Biochemist: The target is a glycosyltransferase from Priestia megaterium.

Target sequence: MLPNEIENFLEKGKKPIVVSFSSMPLKSPSIFKQKLVQALKETDNRAIVLTGTSGMRFNQQENILAVKDASHRLLFKRAKGIIHHGGVGTMSEALLSGIPQIIIPFTVDQPFWANLLYKKGYSLKPLQEKNLQVFELVQALEQVENKEYIENAQQIKSIIQSENGLYQAVQHIESVVHNAKKK

The starting design is a 68-residue minibinder: SGVYRLGERLLEAAETANEEEIEKIAMQLILLFARGMDENDDEDERRRISAFADDIEARVDEVLRALQ

Predicted structure:
């Protein structure tokens, strides 16, 4: 079960953006927080922030609930969009939620998996913390509401949870390699 | 055992720089990682899945760098 604090926040208004950097520190937590707060204001969004070890600190605010941690499995499906650091576990939970995701890779090279998901349309364009601009976050938050990204997120969730769908995806890909020149 | 075999096939595709095959197998692996996360309540097993995914990424990067 989600804590009562989170459930109360969810019930008080529209679906929030969920932000999870719980397993990795940010390089500049206060700078990222300032840009996030501004982008949420400009897009009229509310958020739940899982602060974990990120270094972000929030004062009490009506539109932002900051907590240390919460179950990704229970929380992500309640979101309008998910912002996270791109760990495979977190990425998988976002895929299972059927909710659009925005990956902000921590200071390492952009991960192979994040670039793959973006190319296939199963995540929004990855952003970088270094030199991140407020307008980039605003655009990403607006794109969370894009019907195509919403439909793609729902589609891959369905494929993952369907035994037949997963089997067909594997068989189709192998078959297509043999016939690629015809198209 | 299935994900292990796909991991080896991904590395083979990387060794030949076959971008289409790399992407195909990598998508199959992502789907299986996510399915494995969905089916397992065991934190140790979920951790093993994540570690395997990280290992495959590192090995793919190494192979691709060696071809440049």

What does the site look like?

Structural biologist: It is mostly helical, with hydrophobic target residues such as V88, F112, W113 and I160, and charged ones such as R73, E93, K119 and K120. Nothing here is measured in a lab: structures and outcomes alike are computed predictions. Each variant is built on the best design so far, the template, and compared with it. All mutations are in the binder, and every residue numbered above 68 is the target's.

Biochemist: What does D38S do?

Structural biologist: D38, on binder helix 2, forms a salt bridge with target R73 and rests against L96. The variant performs about as well as the template in silico. Serine keeps the L96 contact without the salt bridge, which suggests that this charge pair adds little. The starting design remains the template.

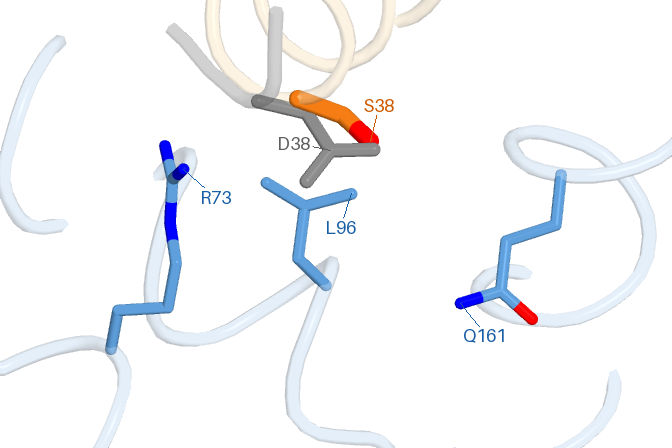
D38S is shown with target R73, L96 and Q161, with the old side chain gray, the new one orange and target residues blue. Each close-up shows one of several predicted models, with close polar atoms joined by dashes; the discussion ignores those that don't recur across predictions.

Biochemist: And A34Y?

Structural biologist: A34, also on helix 2, sits against target S92 and I160. The mutation is predicted to weaken binding greatly. Tyrosine reaches L96 as well, but the binder shifts, and its R35 loses a hydrogen bond to the I160 backbone. The ring probably needs more room than this spot offers.

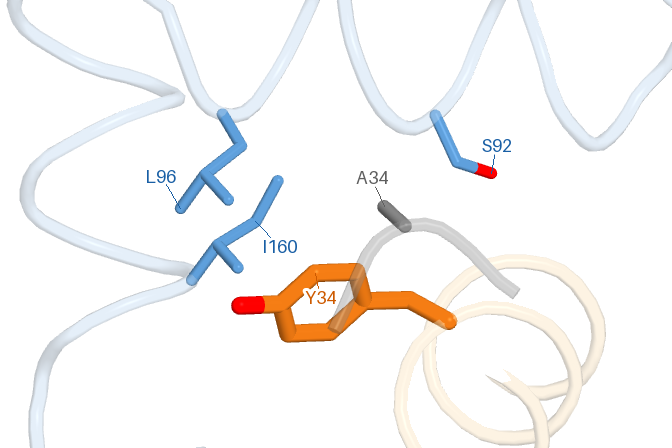
A34Y is shown beside target S92, L96 and I160.

Biochemist: How does E19F/L29Y/R46T fare?

Structural biologist: On helix 2, E19 pairs with target K119 and L29 touches W113, while R46, on helix 3, lies near the like-charged R73. This variant underperforms in silico. Y29 contacts V88 and W113, but F19 and T46 find no lasting partner. Losing the E19 salt bridge may contribute, though the mutations' effects cannot be separated.

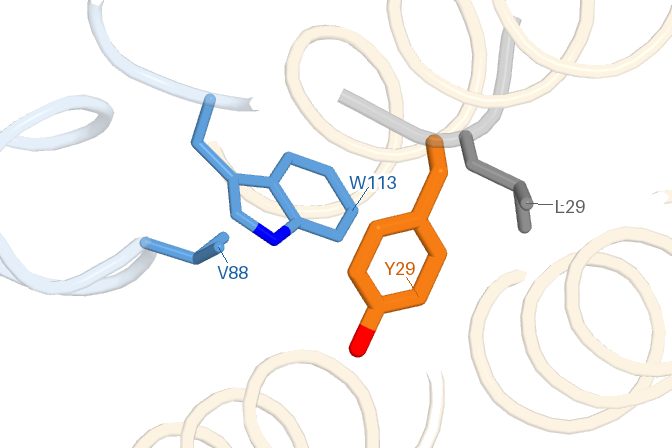
L29Y appears with target V88 and W113.

Biochemist: What about M37S?

Structural biologist: M37, on helix 2, lies against target G89 and S92, and its backbone hydrogen-bonds to R73. By the model, the variant is far less likely to bind. Serine keeps the backbone bond and adds a hydrogen bond to E93, but gives up the packing. A small polar group apparently cannot replace methionine's long nonpolar chain.

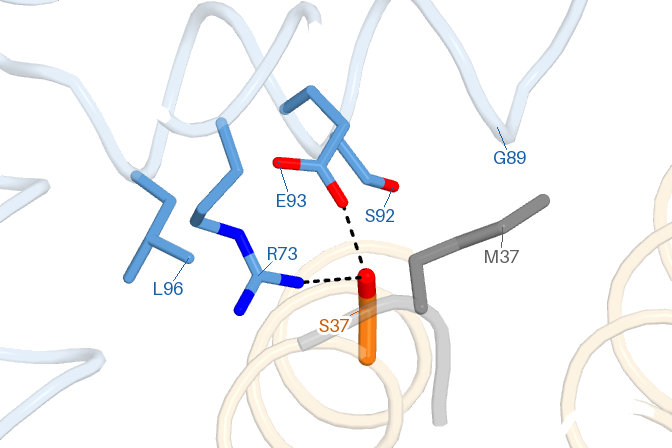
M37S is drawn among target R73, G89, S92, E93 and L96.

Biochemist: What happens with F33D?

Structural biologist: The F33 ring extends from helix 2 to target V88 and W113. The mutation is predicted to diminish binding. Aspartate trades those contacts for a hydrogen bond to S92, which probably does not repay the cost of placing a charge beside a hydrophobic patch.

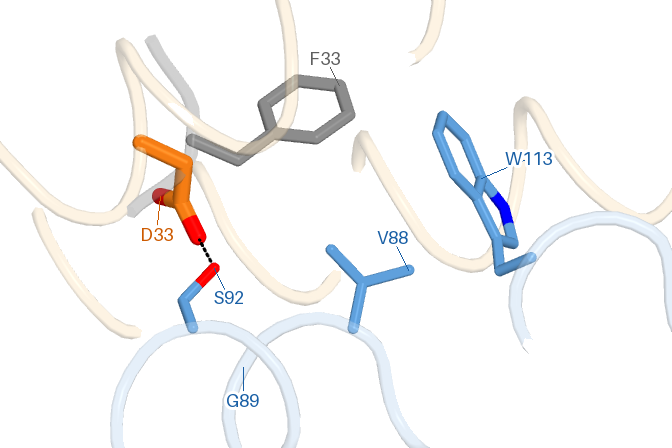
F33D is shown with target V88, G89, S92 and W113.

Biochemist: And E23Q?

Structural biologist: E23, on helix 2, touches target L116 and K119 and forms salt bridges with K119 and K120. The variant underperforms the template in silico. Glutamine retains only the L116 contact. Since it is nearly the same size as glutamate, the missing negative charge is the likely cause.

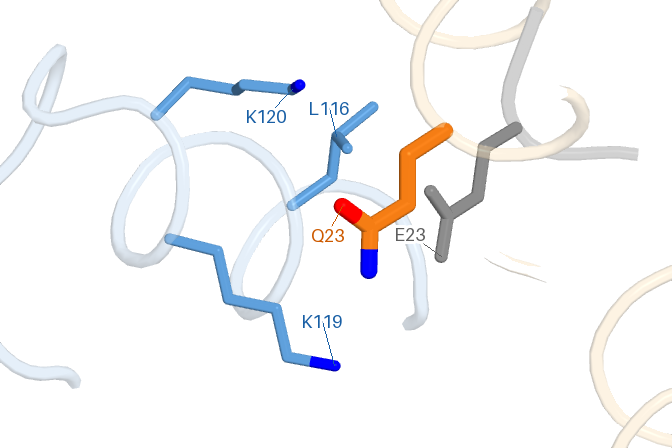
E23Q appears beside target L116, K119 and K120.

Biochemist: What does M37E do?

Structural biologist: It replaces the methionine that covers target G89 and S92, and is predicted to weaken binding sharply. Glutamate ends up against target E93, another negative charge, and the binder moves. Repulsion probably adds to the loss of nonpolar packing also seen with serine.

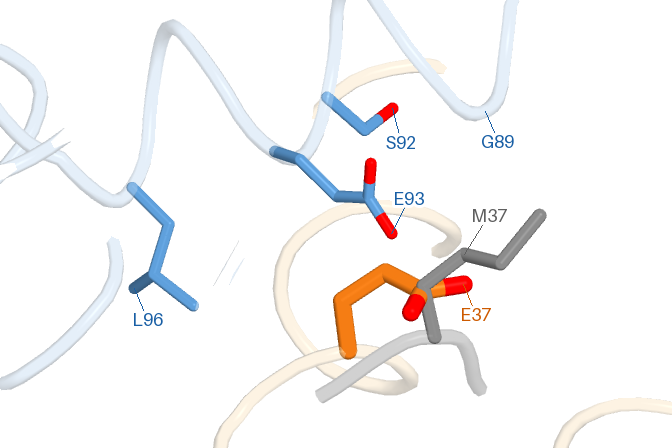
M37E is shown with target G89, S92, E93 and L96.

Biochemist: How about E57D?

Structural biologist: E57, on helix 3, lies along target P111, F112 and W113 and hydrogen-bonds to the F112 backbone. The model makes this variant less likely to bind. Aspartate touches V88 and W113 and hydrogen-bonds to the latter, but loses P111 and F112. The charge is unchanged, so shorter reach is a plausible explanation.

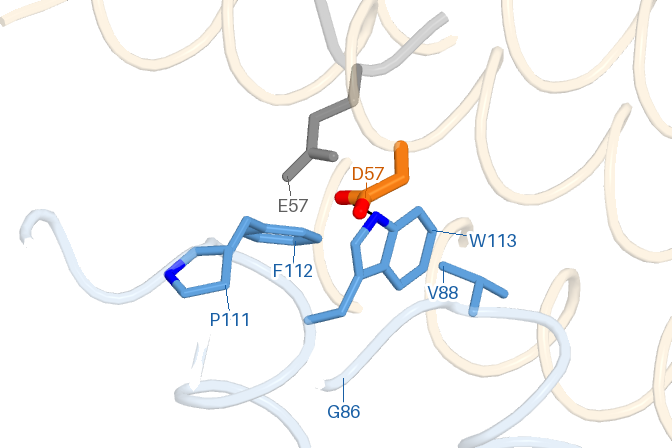
E57D is drawn with target G86, V88, P111, F112 and W113.

Biochemist: And R46E?

Structural biologist: Binder R46 sits close to target R73, positive beside positive. Reversing its charge is predicted to diminish binding. Glutamate makes no stable contact with R73 or any other target residue, and elsewhere binder E23 loses its salt bridge to K120. The local contacts do not explain the result well.

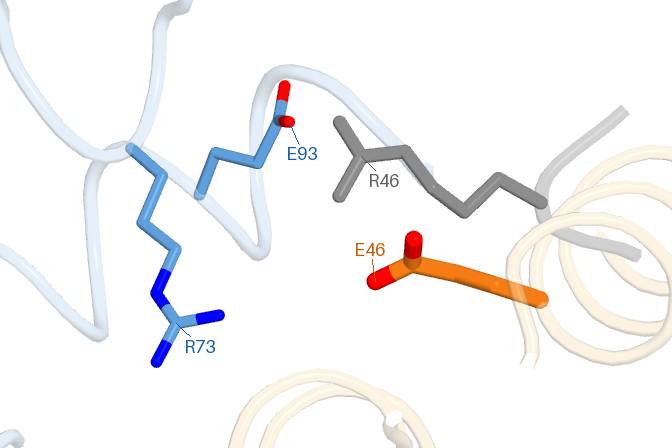
R46E appears with target R73 and E93.

Biochemist: What happens with A34F?

Structural biologist: This replaces the alanine tucked against target S92 and I160, and the variant underperforms by a wide margin in silico. The model cannot place the binder reliably, so there are no new contacts to describe. As with tyrosine, crowding is the likely problem. The template is still the starting design.

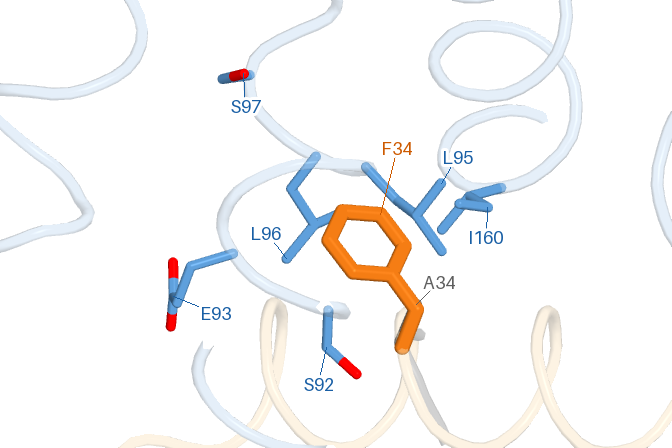
A34F is laid onto the template's pose, with target S92, E93, L95, L96, S97 and I160.

Biochemist: What about Q28W?

Structural biologist: Q28, on helix 2, touches target V170 and hydrogen-bonds to its backbone. The mutation is predicted to strengthen binding. Tryptophan lies against Q168, A169 and H172, and the binder shifts, bringing its helix 1 residues L10 and A13 onto target I173 and V177. Some contacts around target L116, K119 and K120 are lost, but broader hydrophobic coverage may outweigh them. This variant becomes the template.

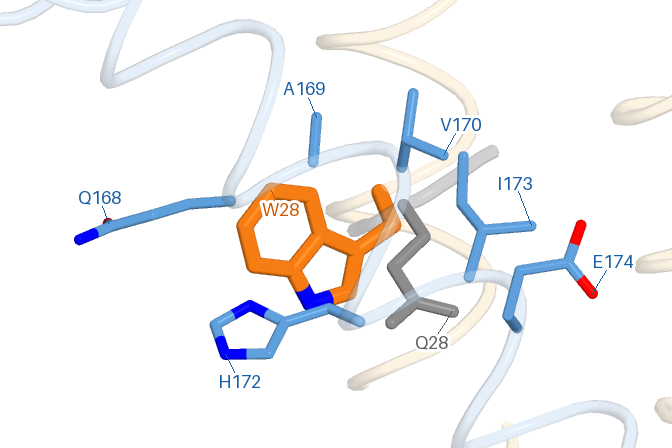
Q28W is shown among target Q168, A169, V170, H172, I173 and E174.

Biochemist: And F33A?

Structural biologist: In the shifted pose, binder F33 contacts only target V88. The variant outperforms the template in silico. Alanine merely grazes S92, but binder L29 now meets V88 and W113, and M27 regains L116. Removing the ring may let helix 2 settle without the charge that aspartate brought, although that mutation was made on a different template. Q28W/F33A is carried forward.

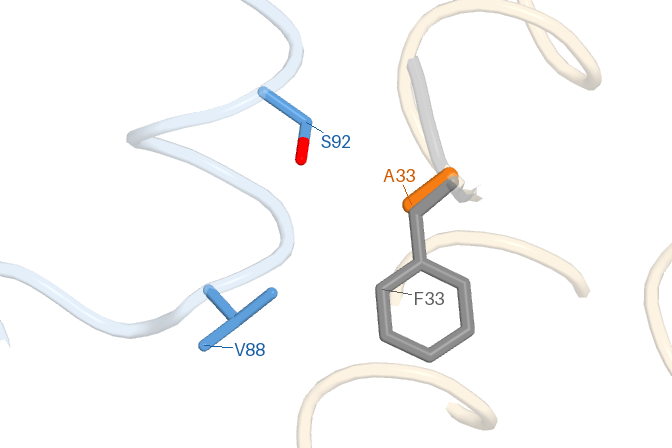
F33A appears beside target V88 and S92.

Biochemist: How does K24E/W28Q/E57Q fare?

Structural biologist: K24, on helix 2, has no regular partner, and W28 rests on target A169 and H172. E57 now touches G87, V88 and W113 and hydrogen-bonds to the V88 backbone. Together, the mutations are predicted to boost binding. E24 and the restored Q28 both hydrogen-bond to target H172, and E24 also touches V176. Q57 keeps glutamate's contacts and adds a hydrogen bond to the G86 backbone, plausibly because an amide can donate as well as accept. These bonds may make up for the lost tryptophan, but no single mutation can take the credit. This is the new template.

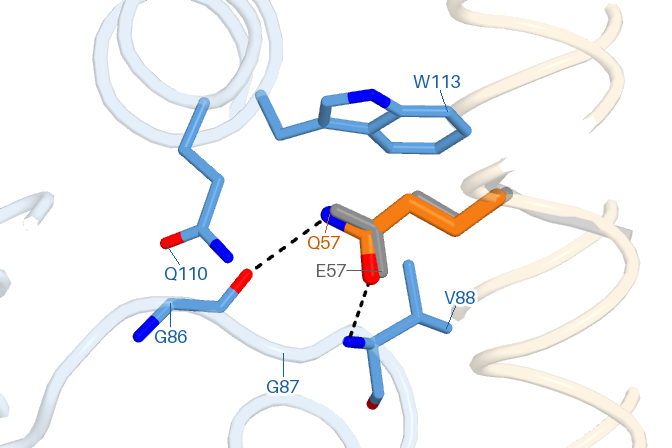
E57Q is drawn with target G86, G87, V88, Q110 and W113.

Biochemist: What does Q28H/L29M/E39M do?

Structural biologist: All lie on helix 2, where Q28 hydrogen-bonds to target H172, L29 contacts V88 and W113, and E39 leans on L166. The variant is less likely to bind, by the model. H28 touches A169, H172 and I173 without the hydrogen bond, M29 keeps only W113, and M39 has no lasting contact. Any of these losses could be responsible, and the template stays.

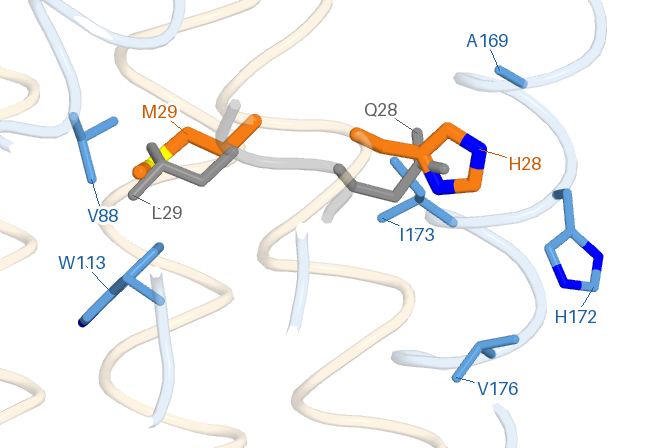
Q28H and L29M are shown with target V88, W113, A169, H172, I173 and V176.

Biochemist: And A13V/L31I/R65Y?

Structural biologist: A13 on helix 1 meets target V177, L31 on helix 2 meets I160, and R65 on helix 3 forms a salt bridge with D109. The combination is predicted to weaken binding greatly. I31 touches I156 and I160, but V13 only brushes V177, and Y65 gives up the salt bridge for a faint contact with Q110. Binder L6 and L10 also lose target V170 and I173. The lost charge pair and a loosened helix 1 are both plausible causes.

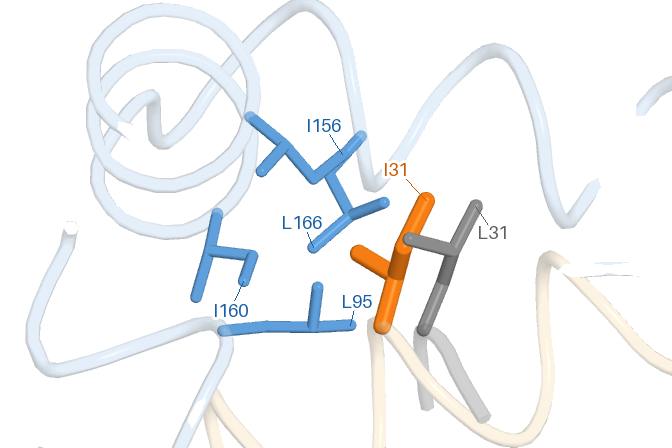
L31I appears among target L95, I156, I160 and L166.

Biochemist: Which design is best overall?

Structural biologist: The template carrying K24E/F33A/E57Q, with position 28 back at its original glutamine. It far outperforms the starting design in silico, and its interface is predicted with confidence.

Final sequence: SGVYRLGERLLEAAETANEEEIEEIAMQLILLAARGMDENDDEDERRRISAFADDIQARVDEVLRALQ

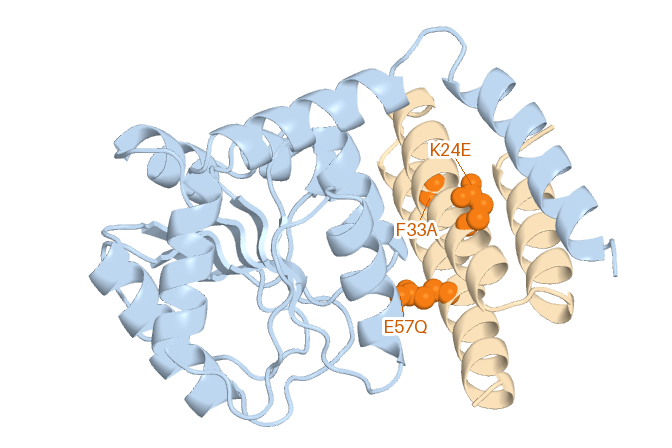
The final complex is shown with the target pale blue, the binder pale orange and the K24E, F33A and E57Q side chains as orange spheres.

Biochemist: So what does this target want from a binder?

Structural biologist: The predictions favor a nonpolar face on binder helix 2, with L29 and I30 against target V88 and W113, L31 against I160, and methionine at 37 over G89 and S92. They favor alanine at 34 and, in the shifted pose, at 33. Helix 1 extends the hydrophobic surface, placing L6, L10 and A13 along target V170, I173 and V177.

Around that core, they favor a negative charge at binder position 23, facing target K119. The best design also has E24 and Q28 bonding to target H172, a long polar side chain at 57 reaching the G86 and V88 backbone, and R65 paired with D109, though support for these comes mostly from combined mutations.

The predictions argue against aromatic rings at binder position 34, serine or glutamate at 37, aspartate at 33 or 57, and neutralizing E23. They also favor keeping R46 despite its like-charged neighbor, and in the final complex it forms a salt bridge with target E93.